# Substitutions in a minibinder against a bacterial heme-binding protein

The target is a bacterial heme-binding protein.

Target sequence: MVITVVDSGGQLVLLQRLDSTQFGSIEVARQKAWSAVAYRRPGKIWQDALAQGGANLRLLRLEGASPFEGGHPLVLDGRIVGGIGVSGVTGPQDDQIARAGVGALK

Starting binder: SLLEAETAEELDAALKQLARLVGSLGDEGRQRVIILRLLARVLRAASREALERGLITEAQFEASVNDLEENPYVEIDRETARIYRAAH

The two are predicted to dock like this:
Amino acid sequence: MVITVVDSGGQLVLLQRLDSTQFGSIEVARQKAWSAVAYRRPGKIWQDALAQGGANLRLLRLEGASPFEGGHPLVLDGRIVGGIGVSGVTGPQDDQIARAGVGALK
Amino acid sequence: SLLEAETAEELDAALKQLARLVGSLGDEGRQRVIILRLLARVLRAASREALERGLITEAQFEASVNDLEENPYVEIDRETARIYRAAH
């Protein structure tokens, strides 16, 4: 699995490979973190919206958006200071790990 | 340094040392160092949760940011740390 952290500009700051790392998993984790900052919301919000279909399918056209759980904005004093993205296990497990990281800011 | 730290304690020590150097930085530089400390805490908390859930081994948990050197994003991390460390 891979954990990535980006700054408020979406630039990669920290990356940790926690097992045998595939290039695809690194890029997926980075996209989750970037998307959370760029669009100011967890990827699960969009994942759930896409599952409903209809007009929400337009979300597939957003530039660089990652509509997968496991990506969260990192918020301090009402401001986004970065983003975290997790990939390489199941979607729910990716999200559990990411939420634990979010909790360190509280 | 942040790029050379191998444990959570070493990372914390490197961030504290960097914060002491921050006294010579402008406001923007100080803010970036404070944010980096917070982001490092986030990463450790996520890694610890993965260990507690049995998704990684203790050896994998301790094999930390040192693997960053084999990734194209390491240059970005090293340059960022260099800018912070070179607090002038």
């Amino acid at each position: 699995m891979v954990i990535t952290v980006v700054d408020s500009g979406g630039q990669l700051v920290l990356l940790q490979r926690l097992d045998s790392t595939q290039f695809g998993s690194i890029e997926v984790a980075r996209q989750k973190a970037w998307s959370a900052v760029a669009y100011r919301r967890p990827g699960k919000i969009w994942q759930d919206a896409l599952a409903q279909g209809g007009a929400n399918l337009r979300l597939l056209r957003l530039e660089g958006a990652s509509p997968f759980e496991g990506g969260h904005p990192l918020v301090l004093d009402g401001r986004i200071v970065g983003g975290i993205g997790v990939s390489g296990v199941t979607g729910p497990q990716d999200d559990q790990i990411a939420r634990a990281g979010v909790g360190a800011l509280k | 340094s942040l790029l050379e730290a191998e444990t959570a304690e070493e990372l914390d020590a490197a961030l504290k040392q960097l914060a002491r150097l921050v006294g010579s930085l402008g406001d923007e530089g100080r803010q970036r160092v404070i944010i980096l400390r917070l982001l490092a805490r986030v990463l450790r908390a996520a890694s610890r949760e993965a260990l507690e859930r049995g998704l990684i081994t203790e050896a994998q948990f301790e094999a930390s940011v040192n693997d960053l050197e084999e990734n194209p994003y390491v240059e970005i991390d090293r340059e960022t740390a260099r800018i912070y460390r070179a607090a002038h």

All structures and binding effects described here are predicted by computation, not measured in experiments.

## Candidate 1: L39V/R53L

With L39V/R53L, predicted binding is stronger than for the starting binder. The pose shifts, and the shorter V39, in the binder's second helix, keeps target V5 and V13 while adding L14. Further along that helix, L53 still rests against target Q96 but cannot hydrogen-bond to it as arginine did; binder E49 now supplies that bond. Neither substitution can be credited alone, and both carry forward in the best design so far.

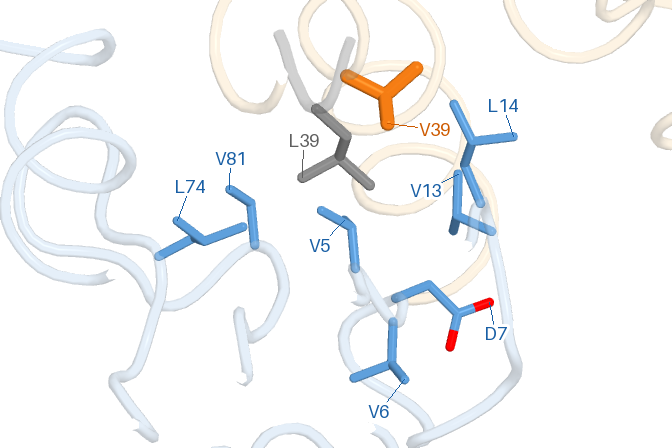
L39V near target V5, V13 and L14, with the old side chain gray, the new one orange and target residues blue. Dashes in these pictures mark polar contacts in a single prediction; only those that persist from model to model count as bonds in the text.

## Candidate 2: V42I/Y84H

V42I/Y84H leaves predicted binding about the same. In the second helix, isoleucine meets the same target residues as valine, L74, G101 and L105, so its extra carbon seems to add little. Binder position 84, in the fourth helix, has no steady contact either way. Neither substitution is kept.

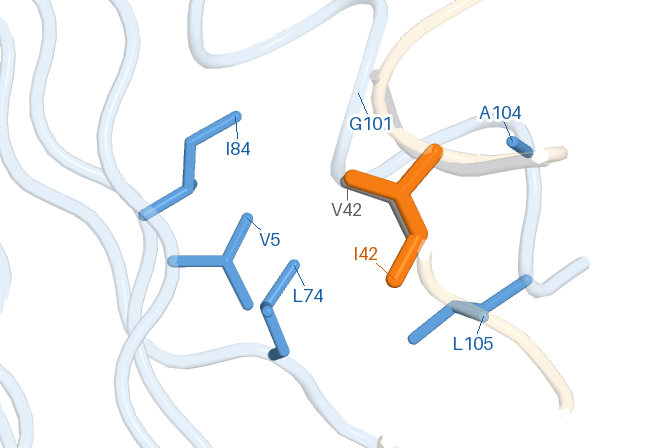
V42I among target L74, G101 and L105.

## Candidate 3: S64R/L68E

S64R/L68E is computed to be unfavorable. In the binder's third helix, R64 retains a backbone hydrogen bond to target Q16 but loses the one serine's side chain made. The charged E68, in a loop, gives up leucine's contact with the same glutamine. A looser hold on Q16 may explain the result, and the pair is dropped.

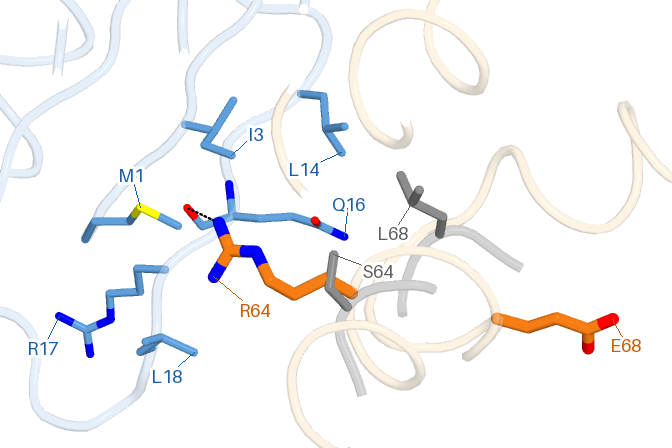
S64R/L68E around target L14, Q16 and L18.

## Candidate 4: R41M/A46L

Predicted binding is far weaker with R41M/A46L, and the binder has no reliable placement, so new contacts cannot be read. In the best design so far, second-helix residues R41 and A46 lie against target A104 and target I3 and I97, respectively. Leucine may be too large for the alanine's space, though replacing R41 could also matter. Both are discarded.

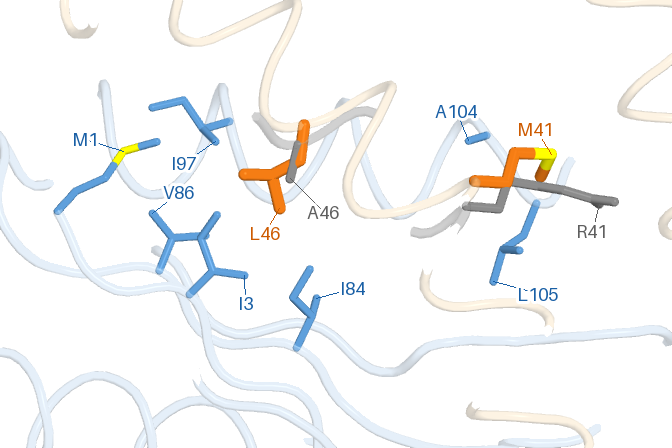
R41M/A46L with target I3, I97 and A104.

## Candidate 5: A45S/I56Y

A45S/I56Y makes no clear difference to predicted binding. Binder A45 only grazed the target helix, whereas serine hydrogen-bonds to the backbone of target A100. The larger loop residue Y56 keeps target L18 and reaches M1. These gains may be offset by losses elsewhere, including the bond from binder E49 to target Q96. The pair is not retained.

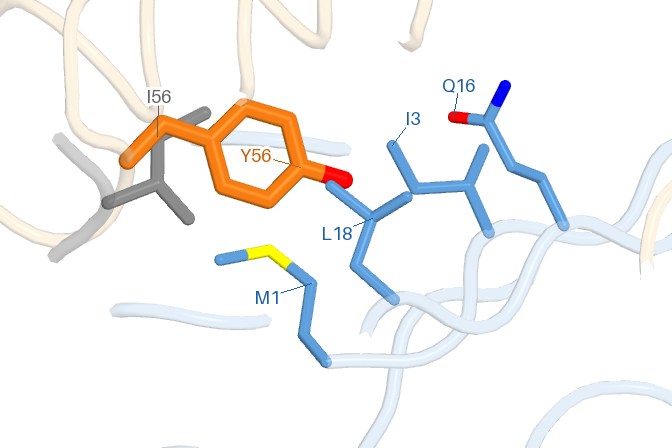
I56Y beside target M1 and L18.

## Candidate 6: L43H/S64N

Predicted binding holds roughly level with L43H/S64N. In the second helix, H43 loses leucine's contact with target V5, keeps I3, L14 and Q16, and adds a hydrogen bond to Q16. Binder N64 loses the backbone bond to Q16 but preserves a side-chain one and touches target L18. Polar groups seem acceptable here when they pair with the glutamine. The best design so far stands.

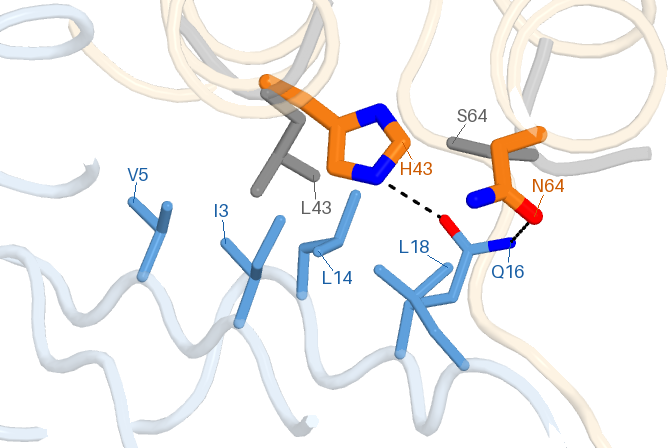
L43H/S64N near target I3, L14, Q16 and L18.

## Candidate 7: A46I/L53Y

A46I/L53Y is computed to be strongly unfavorable, again leaving no dependable binding pose. Tyrosine replaces the leucine beside target Q96, and isoleucine adds bulk where alanine met target I3 and I97. Both enlargements of binder position 46 coincide with a lost pose, suggesting a tight space, although neither is tested alone. The pair is rejected.

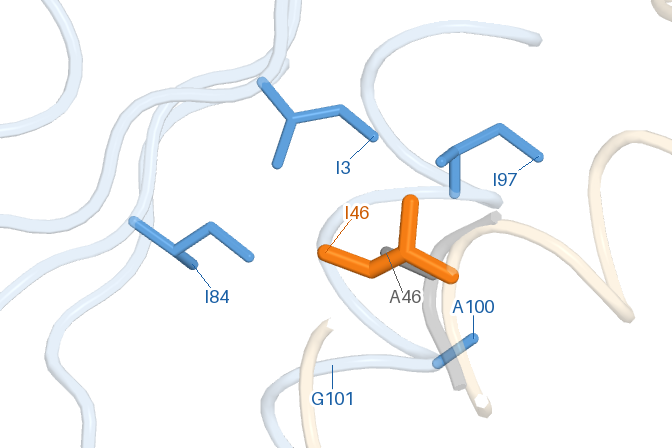
A46I with target I3, I97 and A100.

## Candidate 8: S47M/E49K

For S47M/E49K, predicted binding is essentially unchanged. Methionine reaches from the second helix to target I3, which serine only brushed. Binder K49 loses glutamate's hydrogen bond to target Q96 but still lies along Q96, I97 and A100. The side chain's carbon stretch may therefore matter more than its charge. Neither carries forward.

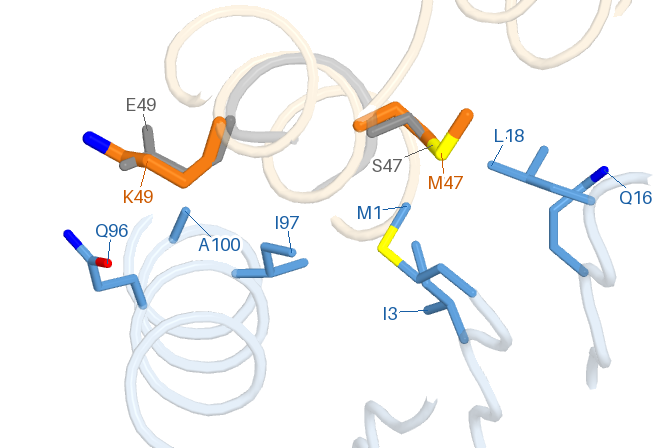
S47M/E49K near target I3, Q96, I97 and A100.

## Candidate 9: Q60H/S64T

Q60H/S64T weakens predicted binding. In the third helix, H60 loses glutamine's faint contact with target L18 and D19, while T64 touches target Q16 without either of serine's hydrogen bonds. Among the position 64 variants, only asparagine preserves both a side-chain bond and predicted binding, hinting that this bond matters. These substitutions are set aside.

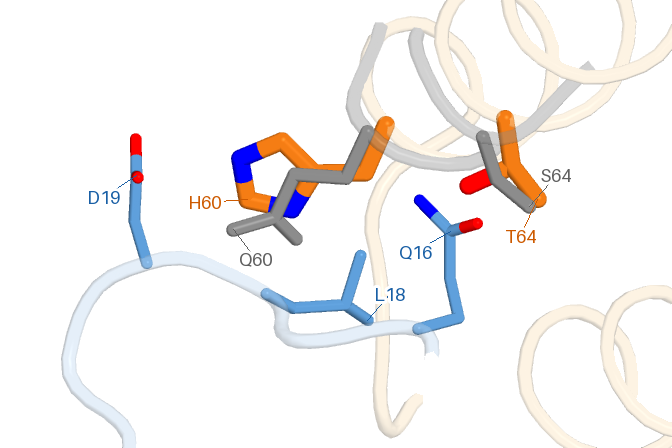
Q60H/S64T facing target Q16, L18 and D19.

## Candidate 10: Q31I/L55T

Predicted binding is weaker with Q31I/L55T. On the binder's first strand, position 31 trades target S8 for R79 and V81. In the loop after the second helix, leucine spanned target M1, V89 and Q93, but the shorter threonine reaches only V89. That reduced coverage may be the cost, and the pair is not adopted.

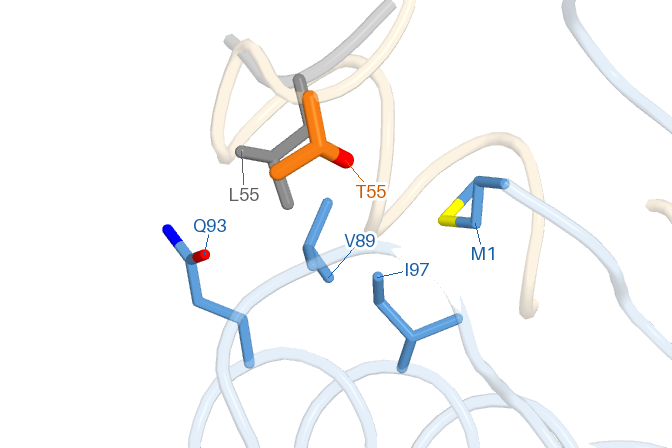
L55T among target M1, V89 and Q93.

## Candidate 11: L55K/N71W

L55K/N71W is computed to be about neutral. Lysine also loses target Q93 but, unlike threonine, keeps both M1 and V89, consistent with a need for length at binder position 55. The broad W71, in another loop, adds target V13 to asparagine's contact with L14, without a net benefit. Neither is kept.

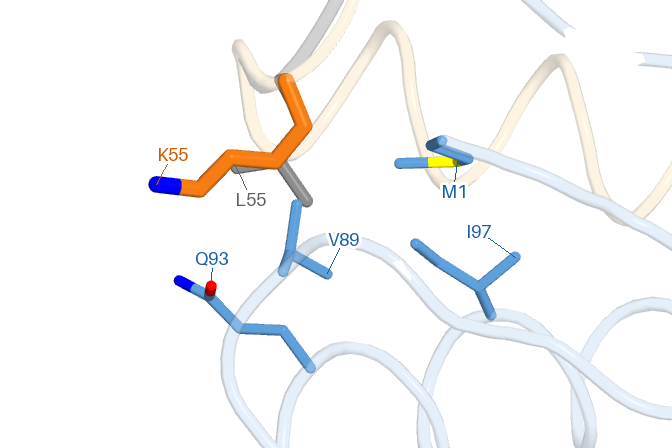
L55K beside target M1, V89 and Q93.

## Candidate 12: E28R/V42A

With E28R/V42A, predicted binding becomes much weaker. The binder loop residue R28 loses glutamate's slight contact with target S8 and G9. Binder A42 keeps target L74 and G101 but no longer reaches L105, and binder I35 leaves target V5, D7 and V81. Since isoleucine is tolerated at 42, alanine may underfill this hydrophobic site, though the charge reversal at 28 could contribute. Both are dropped.

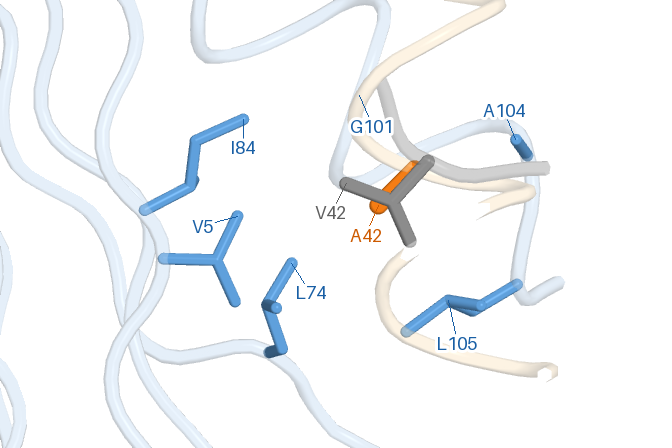
V42A among target L74, G101 and L105.

## Candidate 13: S47N/I56Y

S47N/I56Y is computed to be unfavorable. Binder N47 gains a hydrogen bond to target Q16, binder D67 loses one, and Y56 again covers target M1 and L18. I56Y appeared in a neutral pair earlier, which casts some suspicion on S47N. However, neutral candidates also lose the D67 bond, so the contacts offer no clear explanation. The pair is discarded.

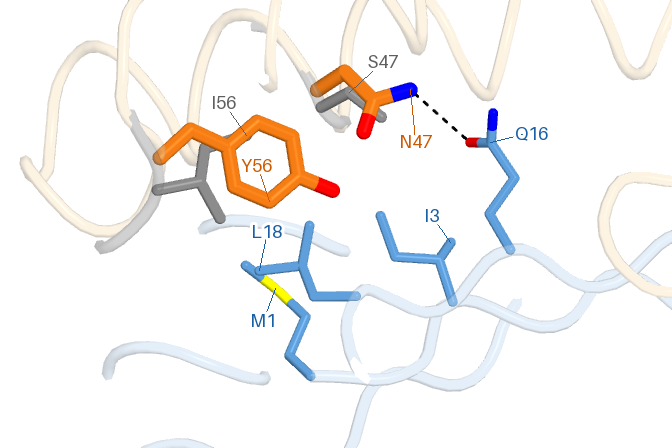
S47N/I56Y near target M1, Q16 and L18.

## Candidate 14: K16Y/L36P

Predicted binding is far stronger with K16Y/L36P. The new residues do little directly: Y16, in the first helix, just grazes target D7, where lysine had no steady contact, and the loop residue P36 gives up leucine's contact with target V13.

The pose shifts, however. Binder I35 leaves target V5, D7 and V81, while the first helix brings A8 onto target L76 and R79, and L11 onto target V81. Proline restricts the backbone and may favor this arrangement, but its effect cannot be separated from tyrosine's. Both carry forward in the best design so far.

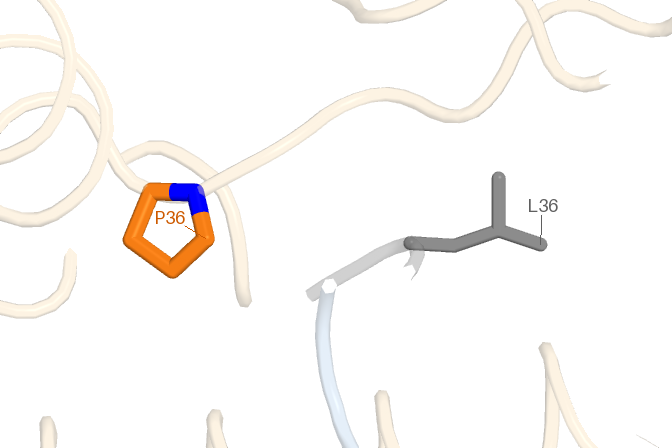
L36P with the old binder laid onto the new pose, and no target residue close enough to draw.

## Candidate 15: Y16H/A50Q

Y16H/A50Q leaves predicted binding near that of the new best design so far. Binder H16 hydrogen-bonds to target D7, which tyrosine scarcely touched, and Q50, in the second helix, keeps alanine's contacts with target M1 and I97. Losses elsewhere, including binder A46 against target I97, may cancel the gain. Neither is retained.

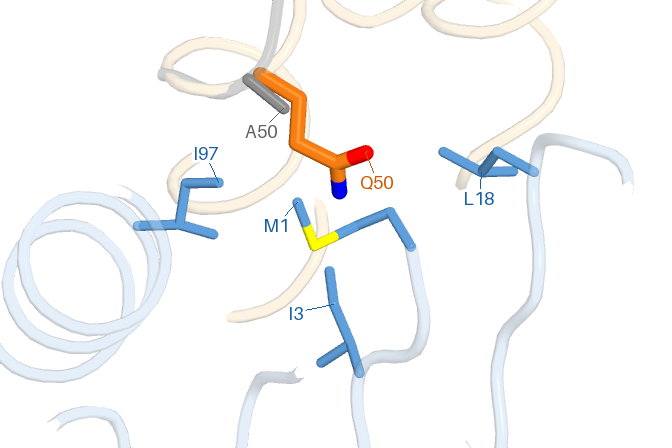
A50Q beside target M1 and I97.

## Candidate 16: E9D/I56L

Predicted binding weakens with E9D/I56L. In the first helix, the shorter D9 preserves the salt bridge to target R79, and binder L56 still meets target M1 and L18. Elsewhere, binder E79 loses its salt bridge to target R17, Q60 its hydrogen bond to the target L18 backbone, and I35 its contact with target L14. Small changes in shape may thus disturb distant contacts. The pair is not kept.

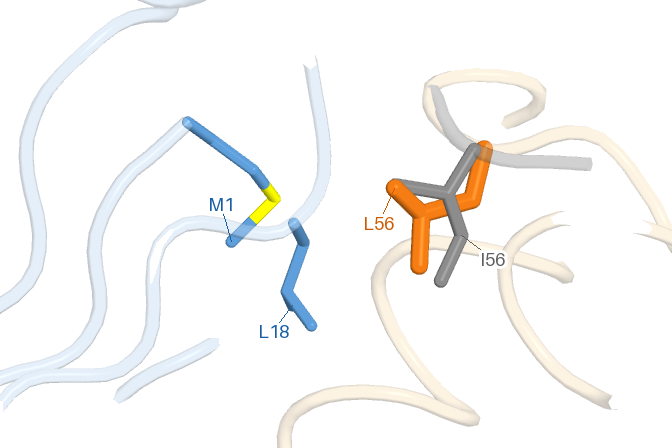
I56L beside target M1 and L18.

## The final design: L36P/L39V/K16Y/R53L

Candidate 14 is the best overall, with a confidently modelled interface and far stronger predicted binding than the starting binder.

Final binder: SLLEAETAEELDAALYQLARLVGSLGDEGRQRVIIPRLVARVLRAASREALELGLITEAQFEASVNDLEENPYVEIDRETARIYRAAH

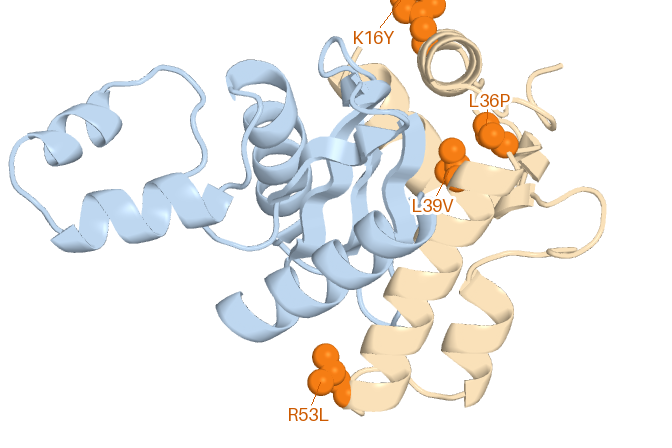
The final complex, with the target pale blue, the binder pale orange and side chains that differ from the start as orange spheres.

## What the predictions favor against this target

The predictions favor a binder that covers the target's exposed hydrophobic strands and neighboring helix, with polar partners at the edges. On the binder's second helix, position 42 suits valine or isoleucine against target G101 and L105, and position 46 suits a small alanine against target I97. Binder E49 and L53 lie along target Q96 and I97, followed by a long side chain at 55 reaching target V89.

The favored pose, seen with Y16 and P36 together, also engages the first helix. Nonpolar binder A8 and L11 cover target L76 and V81, and L15, L18, A19 and V22 surround target V13. Acidic binder E9 and D12 pair with target R79, as binder D77 and E79 do with target R17. Binder Y84 adds an aromatic surface against target L12, L14 and L15, while Q60 and S64 hydrogen-bond to target L18 and Q16.

Because every candidate pairs two substitutions, the cautions are inferences. The predictions argue against enlarging binder position 46, shrinking 42 or 55, and placing arginine or threonine at 64. An added hydrogen bond does not by itself promise stronger predicted binding; the gains here come with shifts in how the whole binder sits.